The starting design is a 71-residue minibinder that lays two helices against its target, an Rrf2 family transcriptional regulator from a Thermotogota bacterium.

Target sequence: MGLTLKSGYGLRALVELAKAQESGHPKLSVKEILERQEMPKDFLEKILGELRQAGIVETVRGRHGGYRLAMPASKVTVKSVIDALETPMRVLSCIINQDCPRFGDCAVKYVWYKVNDAITRELADMTLKDLVEIESRLKTSRDLKGLMEMKEV

Starting binder: HSKDEEDMAKIKMALREMAAELERLRARVRQLRREGDKEGAARVHKQFLELKTHHILHQIVLHNIWQRVNQ

Computed backbone of the complex, before any changes:
């Protein structure tokens, strides 16, 4: 299972939609998402288009139109979001172990396969509702805050 | 939860490896900027951001497993 900036931004946008759904006001415009999560506007629009094609979000017309989750946040797994936005052939080892000489022995590759398997199993059971709950518990923590604020170097 | 503890150990190892690589990528971006190679710096910076995304998601997964084991 591979991750790019598209998946990171997609999950950040979907967490905002999940929070909106939980609050009883389930829709956000592109502008409202960008006010809460910094990312390139055109990139967000592309991501939302792909999520709409996958049936994860839907458009809402009207003065306060925008996007909302197409189903309860408790029914949207993190893995399904990544699968909708990424090709299935990208794995973490492609970033670290690109079949390149720097990482190139079988023991290192085996470890990364085992790690990717564990992560995939966990993300297949983790929902957007779970991410909202984790964010709520860890507001002062760096773990989820860092995911939500990925602009630094 | 023997399986959960095994998974946490693997993820902790992966986090250590990613942290080391993140530091290497950060240093490389700075080096490329000092050399005036703006396009090389931008390319490596994108790699850094992508690995940072993996690192954060692994931290979230680790925390979620930890909570399950300790509840």
């Amino acid at each position: 299972m591979g991750l790019t900036l598209k998946s990171g931004y997609g999950l950040r946008a979907l967490v905002e939609l999940a929070k909106a759904q939980e609050s009883g006001h389930p829709k956000l415009s592109v502008k409202e998402i960008l006010e809460r999560q910094e990312m390139p506007k055109d990139f967000l629009e592309k991501i939302l288009g792909e999520l709409r094609q996958a049936g994860i979000v839907e458009t809402v017309r009207g003065r306060h139109g925008g996007y909302r989750l197409a189903m309860p946040a408790s029914k949207v797994t993190v893995k399904s979001v990544i699968d909708a936005l990424e090709t299935p052939m990208r794995v973490l080892s492609c970033i670290i172990n690109q079949d390149c000489p720097r990482f190139g022995d079988c023991a290192v590759k085996y470890v990364w396969y085992k790690v990717n398997d564990a992560i995939t199993r966990e993300l297949a059971d983790m929902t957007l509702k779970d991410l909202v709950e984790i964010e709520s518990r860890l507001k002062t923590s760096r773990d989820l805050k860092g995911l939500m604020e990925m602009k630094e170097v | 939860h023997s399986k959960d503890e095994e998974d946490m150990a693997k993820i902790k190892m992966a986090l250590r490896e990613m942290a080391a690589e993140l530091e290497r990528l950060r240093a490389r971006v700075r080096q490329l900027r000092r050399e005036g190679d703006k396009e090389g710096a931008a390319r490596v910076h994108k790699q850094f951001l992508e690995l940072k995304t993996h690192h954060i998601l692994h931290q979230i997964v680790l925390h979620n497993i930890w909570q399950r084991v300790n509840q």

The binder's first helix runs along the target from Trp112 to Glu122. Its second reaches from the target's N-terminus, around Leu3, across Ile119 to Met126 and Ile134. Binder Asp7 and Arg68 form salt bridges with target Arg121 and Glu122, respectively. Every structure and binding outcome here is a computed prediction, with no laboratory measurement behind it. Replacements are always in the binder, and each mutant is compared with the baseline, the best design up to that point.

Asn64Trp + Gln71Glu is predicted to impair binding severely. Binder Asn64 rests against target Met126 and Ile134, whereas position 71 has no lasting partner. The mutant has no reliable pose. A rigid indole may fit poorly at 64, but the two replacements cannot be separated.

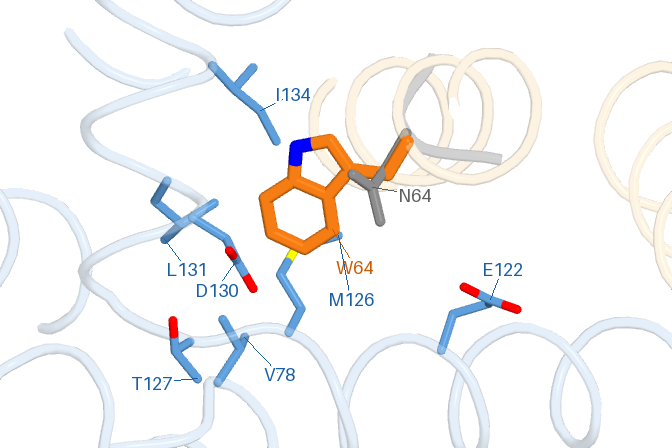
Asn64Trp overlaid on the baseline pose near target Glu122, Met126 and Ile134, with the old side chain gray, the new one orange and target residues blue. Each close-up shows one of several predicted models, with close polar atoms joined by dashes; a bond that most other predictions lack is treated as absent in the text.

His54Gln is predicted to be neutral. The histidine hydrogen-bonds to the backbone of target Leu3 and touches Leu3, Leu92 and Ile95; glutamine keeps only the packing against Leu3. The ring's extra contacts therefore seem dispensable. The baseline stays as it is.

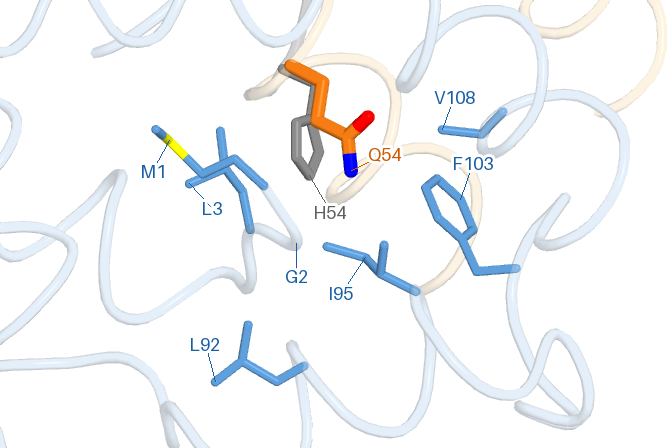
His54Gln with target Leu3, Leu92 and Ile95.

For Glu50Tyr + Gln67Tyr + Gln71Trp, predicted affinity is much lower. In the baseline, binder Glu50 lies against target Thr4, Gln67 grazes target Arg137, and Gln71 makes no stable contact. With aromatics at all these positions the binder cannot be placed with confidence, and no single replacement can be blamed.

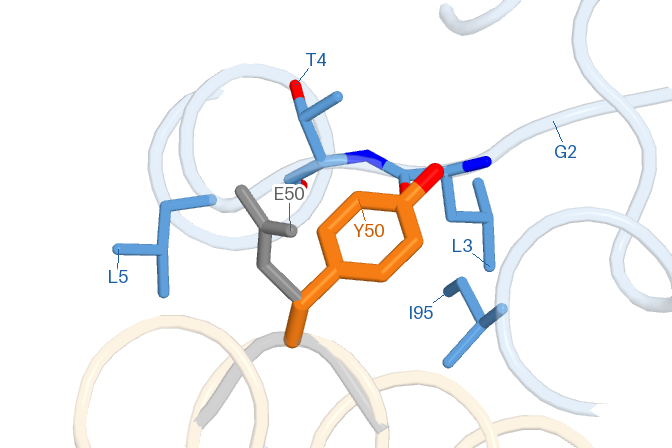
Glu50Tyr overlaid on the baseline pose near target Leu3, Thr4 and Leu5.

Glu50Ile is predicted to diminish binding. Where glutamate packs against target Thr4, isoleucine only brushes Leu3 and Thr4. New contacts, from binder His45 to target Glu152 and binder Thr53 to target Leu3, do not compensate. A long, flexible, polar side chain may suit this stretch of the target better than a branched hydrocarbon.

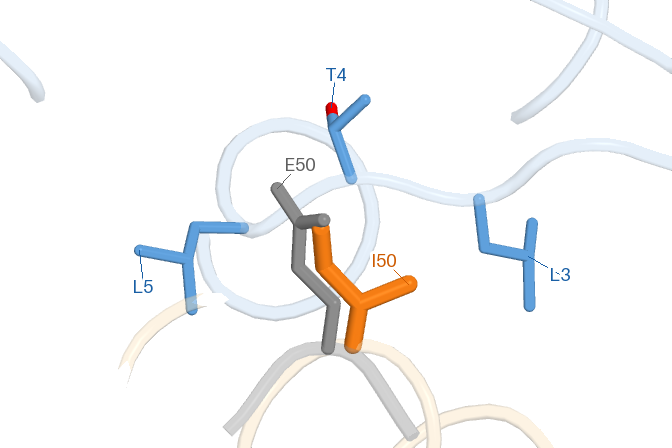
Glu50Ile with target Leu3, Thr4 and Leu5.

The predicted effect of Asp7Asn + Ile60Lys + Arg68His is strongly negative, and no dependable pose emerges. The mutant gives up the charges that pair with target Arg121 and Glu122. It also puts lysine where isoleucine nestles among target Met126, Ile134 and Leu144. Burying a charge is generally costly, though any of these changes could contribute.

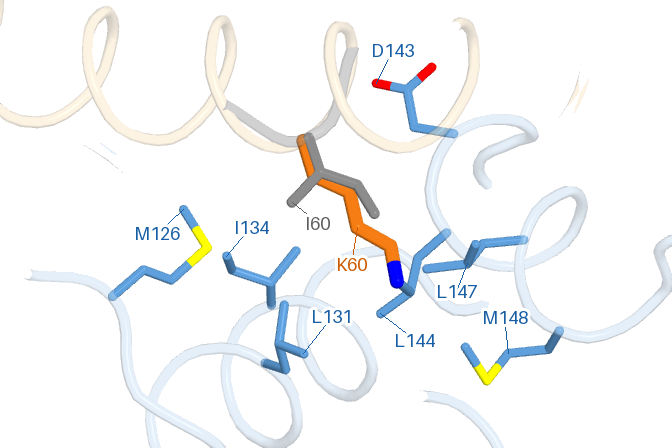
Ile60Lys overlaid on the baseline pose among target Met126, Leu131, Ile134 and Leu144.

Asn64Ile is predicted to be highly deleterious. This replacement alone leaves the binder without a credible pose, although the asparagine's partners, target Met126 and Ile134, are hydrophobic. Target Glu122 is also close, so the site may need a polar tip, or may not accommodate branching near the backbone.

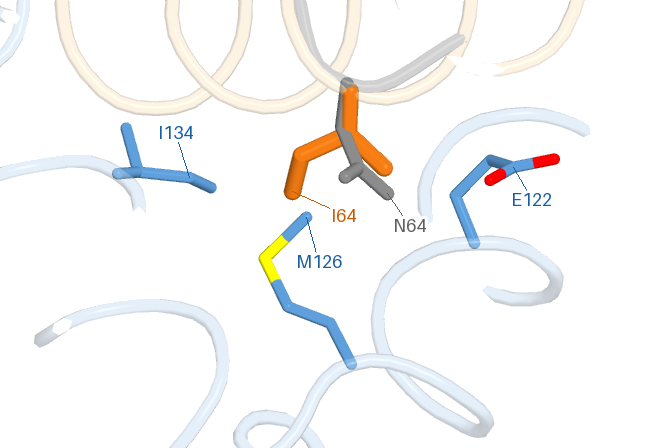
Asn64Ile overlaid on the baseline pose near target Glu122, Met126 and Ile134.

Met18Lys + Leu49Ile is predicted to diminish binding sharply, leaving the pose uncertain. Binder Met18 packs against target Leu92, while Leu49 only skims target Leu5 and Met150. Lysine brings charge to a hydrophobic contact, and isoleucine is a poorer helix former than leucine; either might matter.

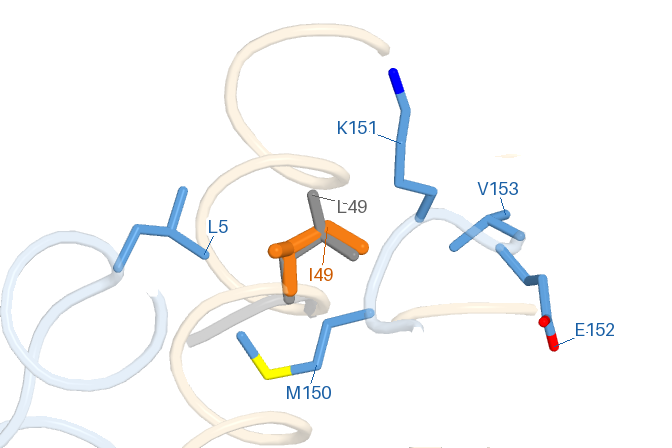
Leu49Ile overlaid on the baseline pose near target Leu5 and Met150.

Thr53Phe + His54Gln + Ile56Trp is predicted to improve binding. Binder Thr53 hardly reaches the target, but phenylalanine packs against target Leu3, Ser7, Gly8 and Leu11. Glycine has no side chain, so it leaves room for a ring to lie against the helix. Tryptophan at 56 exchanges target Gly146 and Leu147 for Leu131, which binder Ile60 now also touches. Binder Gln54 hydrogen-bonds to the backbone of target Met1. Since His54Gln alone is neutral, the aromatics probably supply the gain, in unknown shares. All three replacements enter the baseline.

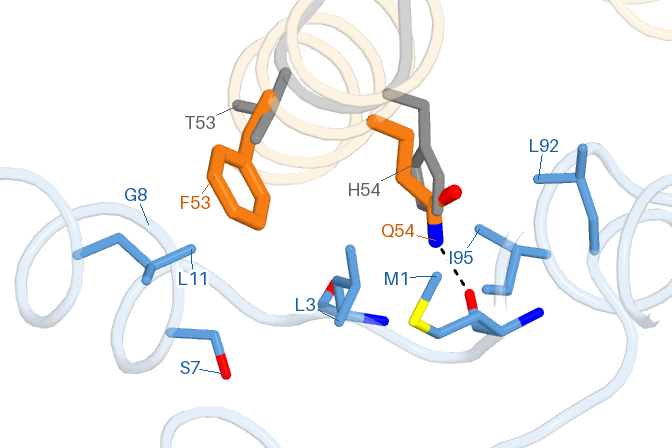
Thr53Phe and His54Gln with target Met1, Leu3, Ser7, Gly8 and Leu11.

With Glu17Asp + Val61Leu, predicted affinity is far lower and no trustworthy pose is found. Binder Glu17 leans on target Trp112, and Val61 sits among target Ile119, Glu122 and Leu123. Both replacements look conservative, but leucine may overfill the space valine occupies, and aspartate is shorter and less favorable in a helix.

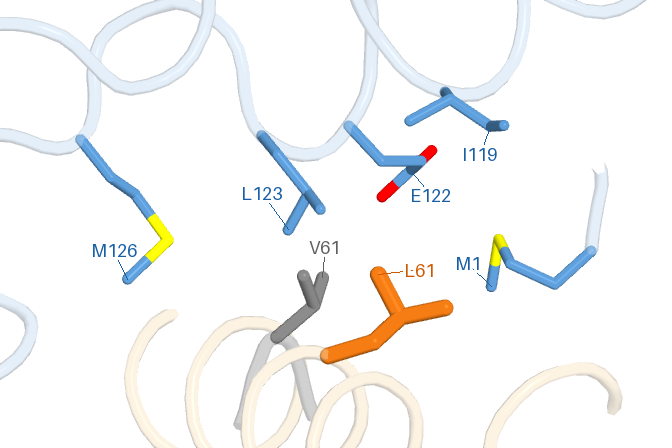
Val61Leu with target Ile119, Glu122, Leu123 and Met126.

Lys3Tyr + Asp7Leu is predicted to impair binding. Tyrosine trades a like-charge approach to target Arg121 for a hydrogen bond. Leucine keeps the contact with target Ala118 but cannot make the salt bridge to Arg121. The pose shifts: the second helix gains contacts, while binder Lys10 and Ala14 lose theirs with target Lys114, Trp112 and Val115. The salt bridge may help hold the first helix in register.

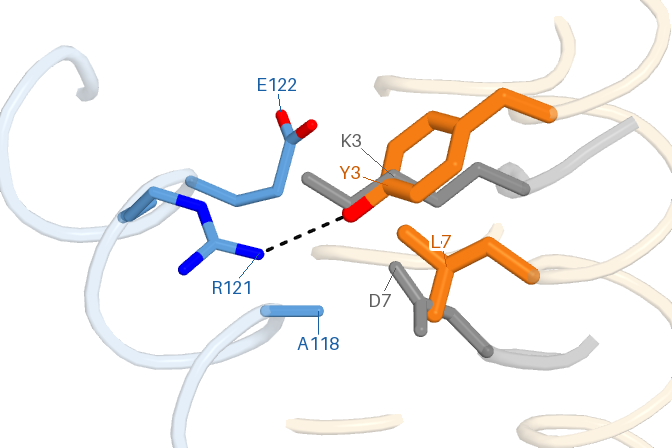
Lys3Tyr and Asp7Leu with target Ala118, Arg121 and Glu122.

Asn64Arg is predicted to boost binding. Arginine keeps the packing against target Met126 and Ile134, adds salt bridges to Glu122 and Asp130, and hydrogen-bonds to the backbone of Asp125. Its flexible stem can apparently cover the hydrophobic surface while its charged tip reaches the acidic rim, a combination that neither tryptophan nor isoleucine offers. Elsewhere, binder Phe53 gains target Tyr9 and binder Trp56 gains target Leu11. Arg64 is carried forward.

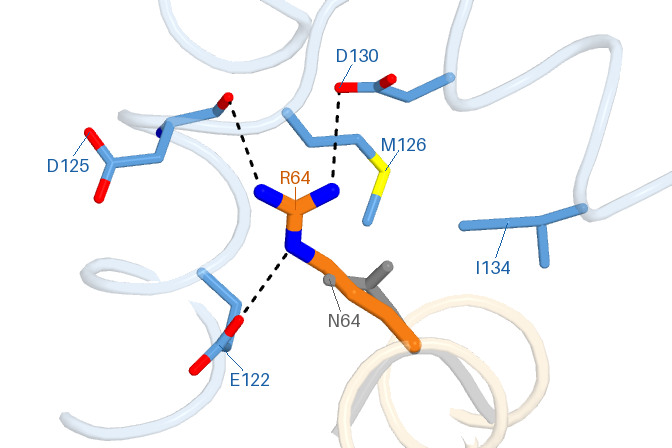
Asn64Arg with target Glu122, Asp125, Met126, Asp130 and Ile134.

The predicted effect of Glu17Pro + Leu49Met + Arg64Gln is negative. Glutamine still touches target Met126 and Ile134 but loses arginine's salt bridges and backbone hydrogen bond. Proline loses the contact with target Trp112 and may distort the first helix, while methionine meets target Leu5 just as leucine does. The result fits a preference for positive charge at 64 without isolating it.

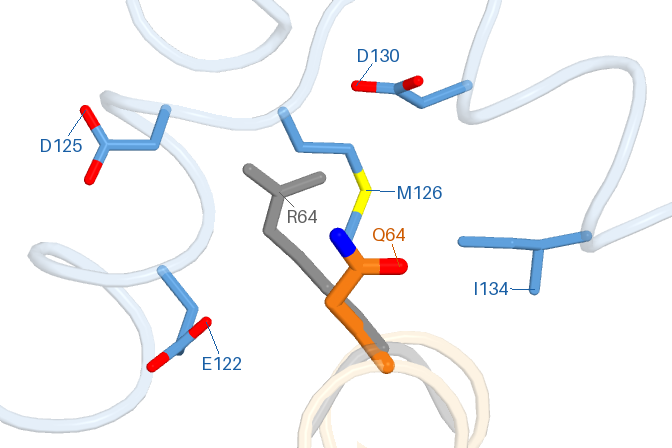
Arg64Gln with target Glu122, Asp125, Met126, Asp130 and Ile134.

Asp7Leu + Arg33Tyr + Arg64Asp is predicted to be strongly deleterious, with no convincing pose. It removes the carboxylate that pairs with target Arg121 and alters a residue resting on target Val153. It also puts a negative charge where arginine engages target Glu122 and Asp130. Repulsion there is a plausible contributor.

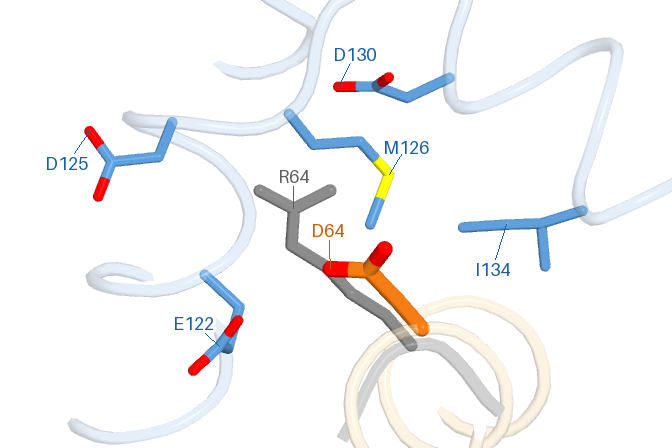
Arg64Asp overlaid on the baseline pose near target Glu122, Asp125 and Asp130.

Glu17Leu leaves predicted affinity essentially unchanged. Glutamate packs against target Trp112, whereas leucine finds no steady partner, and binder Gln54 loses its hydrogen bond to target Met1. Neither contact appears critical, which suggests that the earlier losses involving position 17 arise from accompanying replacements or helix disturbance. The baseline keeps Glu17.

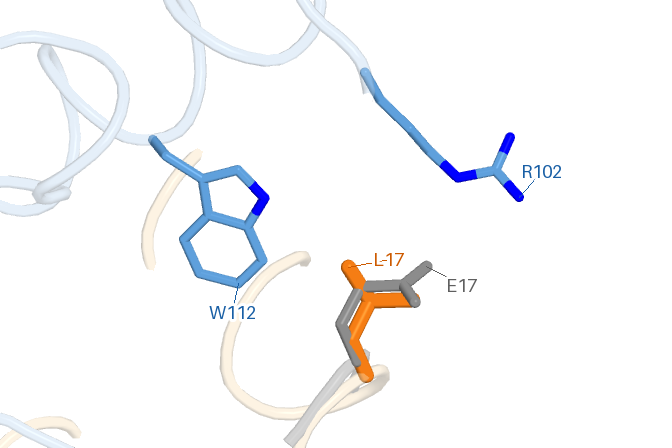
Glu17Leu with target Arg102 and Trp112.

His58Phe + Gln67Glu is predicted to be beneficial. Histidine packs against target Ile119; phenylalanine also reaches Met1 and Val115, a nonpolar patch that plausibly prefers a nonpolar ring. Glutamate turns a glancing contact with target Arg137 into a salt bridge. Binder Trp56 gains a hydrogen bond to target Glu135, although binder Arg64 loses its bridge to target Asp130. Either replacement could account for the gain, and both join the baseline.

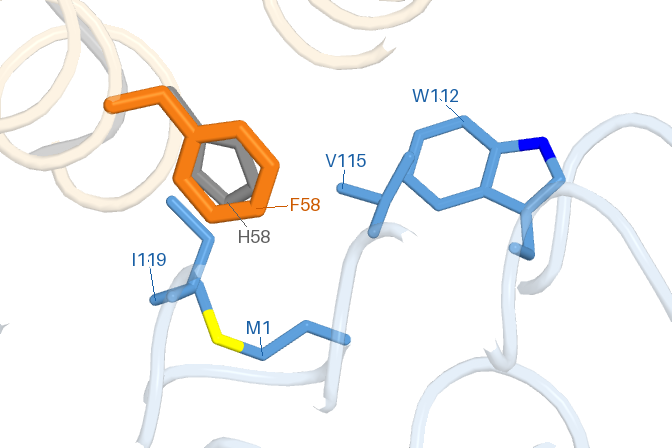
His58Phe with target Met1, Trp112, Val115 and Ile119.

For Asp7Tyr + Glu17Gln + Trp56Met, predicted affinity is much lower. Tyrosine loses the salt bridge to target Arg121, and glutamine loses the one that Glu17 makes to target Arg102 in this baseline. Tryptophan spans target Leu11, Arg12, Leu131 and Glu135, but methionine leaves that site for Met150. The pose shifts, drawing binder Phe53 away from target Leu5 and Tyr9. Given the earlier tolerance of leucine at 17, positions 7 and 56 are the likelier causes.

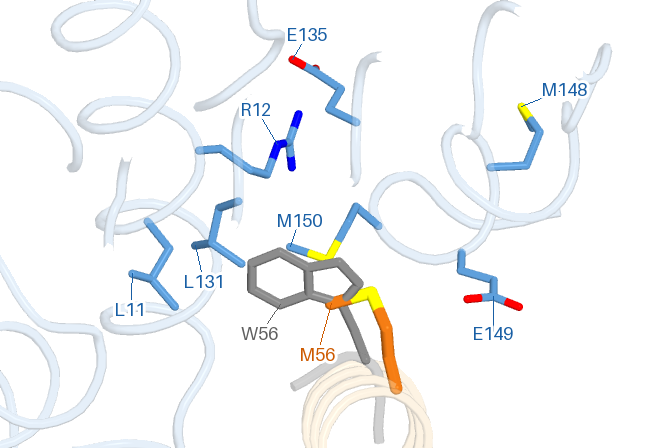
Trp56Met with target Leu11, Arg12, Leu131, Glu135 and Met150.

Arg30Trp is predicted to be neutral. Arginine has no persistent partner, while tryptophan touches target Val153, as binder His45 and Phe48 now do too. Binder Gln54 loses its hydrogen bond to target Met1. Packing against the target's probably mobile C-terminus seems to add little, and the replacement is not kept.

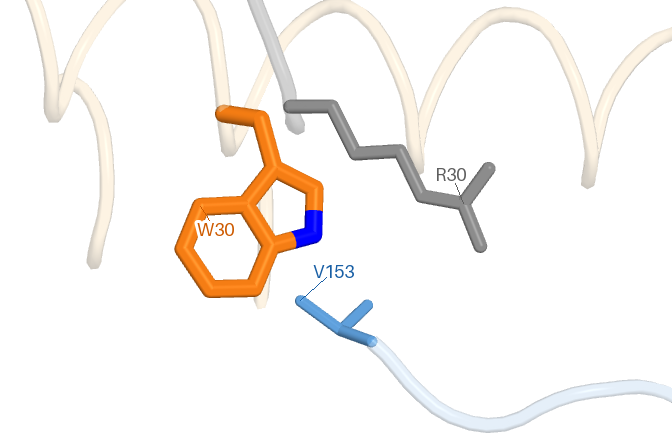
Arg30Trp with target Val153.

The best design overall carries Thr53Phe + His54Gln + Ile56Trp + His58Phe + Asn64Arg + Gln67Glu, all in the second helix. Its predicted affinity is far higher than that of the starting design, and its interface is modelled with confidence.

Final binder: HSKDEEDMAKIKMALREMAAELERLRARVRQLRREGDKEGAARVHKQFLELKFQHWLFQIVLHRIWERVNQ

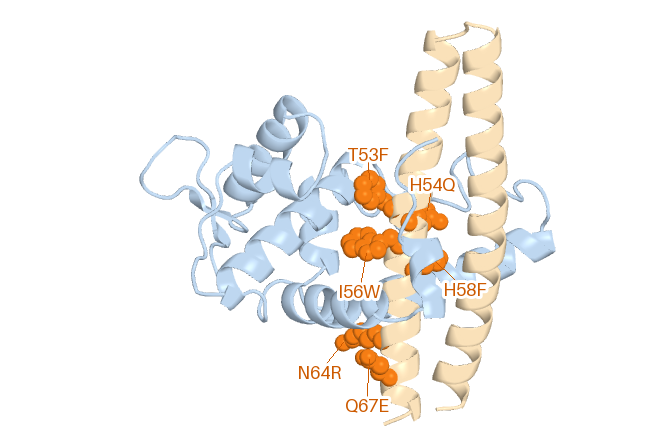
The whole final complex, with the target pale blue, the binder pale orange and side chains that differ from the start as orange spheres.

For this target, the predictions favor a second helix with an aromatic and aliphatic center. Binder Phe53 covers target Leu5, Gly8 and Tyr9; binder Trp56 lies between target Leu11 and Leu131; and binder Phe58 meets target Val115 and Ile119. Each arrives in a combination, so their individual worth is uncertain. Beside them, the modelled interface keeps a hydrophobic Ile60 and a compact Val61 on the binder.

Around that center, the predictions favor complementary charges. The clearest case is a long, positive side chain at binder position 64, reaching over target Met126 and Ile134 toward Glu122. Less directly supported are acids at binder positions 7 and 67, facing target Arg121 and Arg137, and arginine at 68, facing target Glu122. Binder positions 17, 30 and 54 each tolerate a replacement with little predicted change.

The predictions argue against isoleucine at binder positions 50 and 64. On the weaker evidence of combined mutants, they also disfavor tryptophan or aspartate at 64, lysine at the hydrophobic positions 18 and 60, a larger residue at 61, and the loss of Asp7 or Trp56.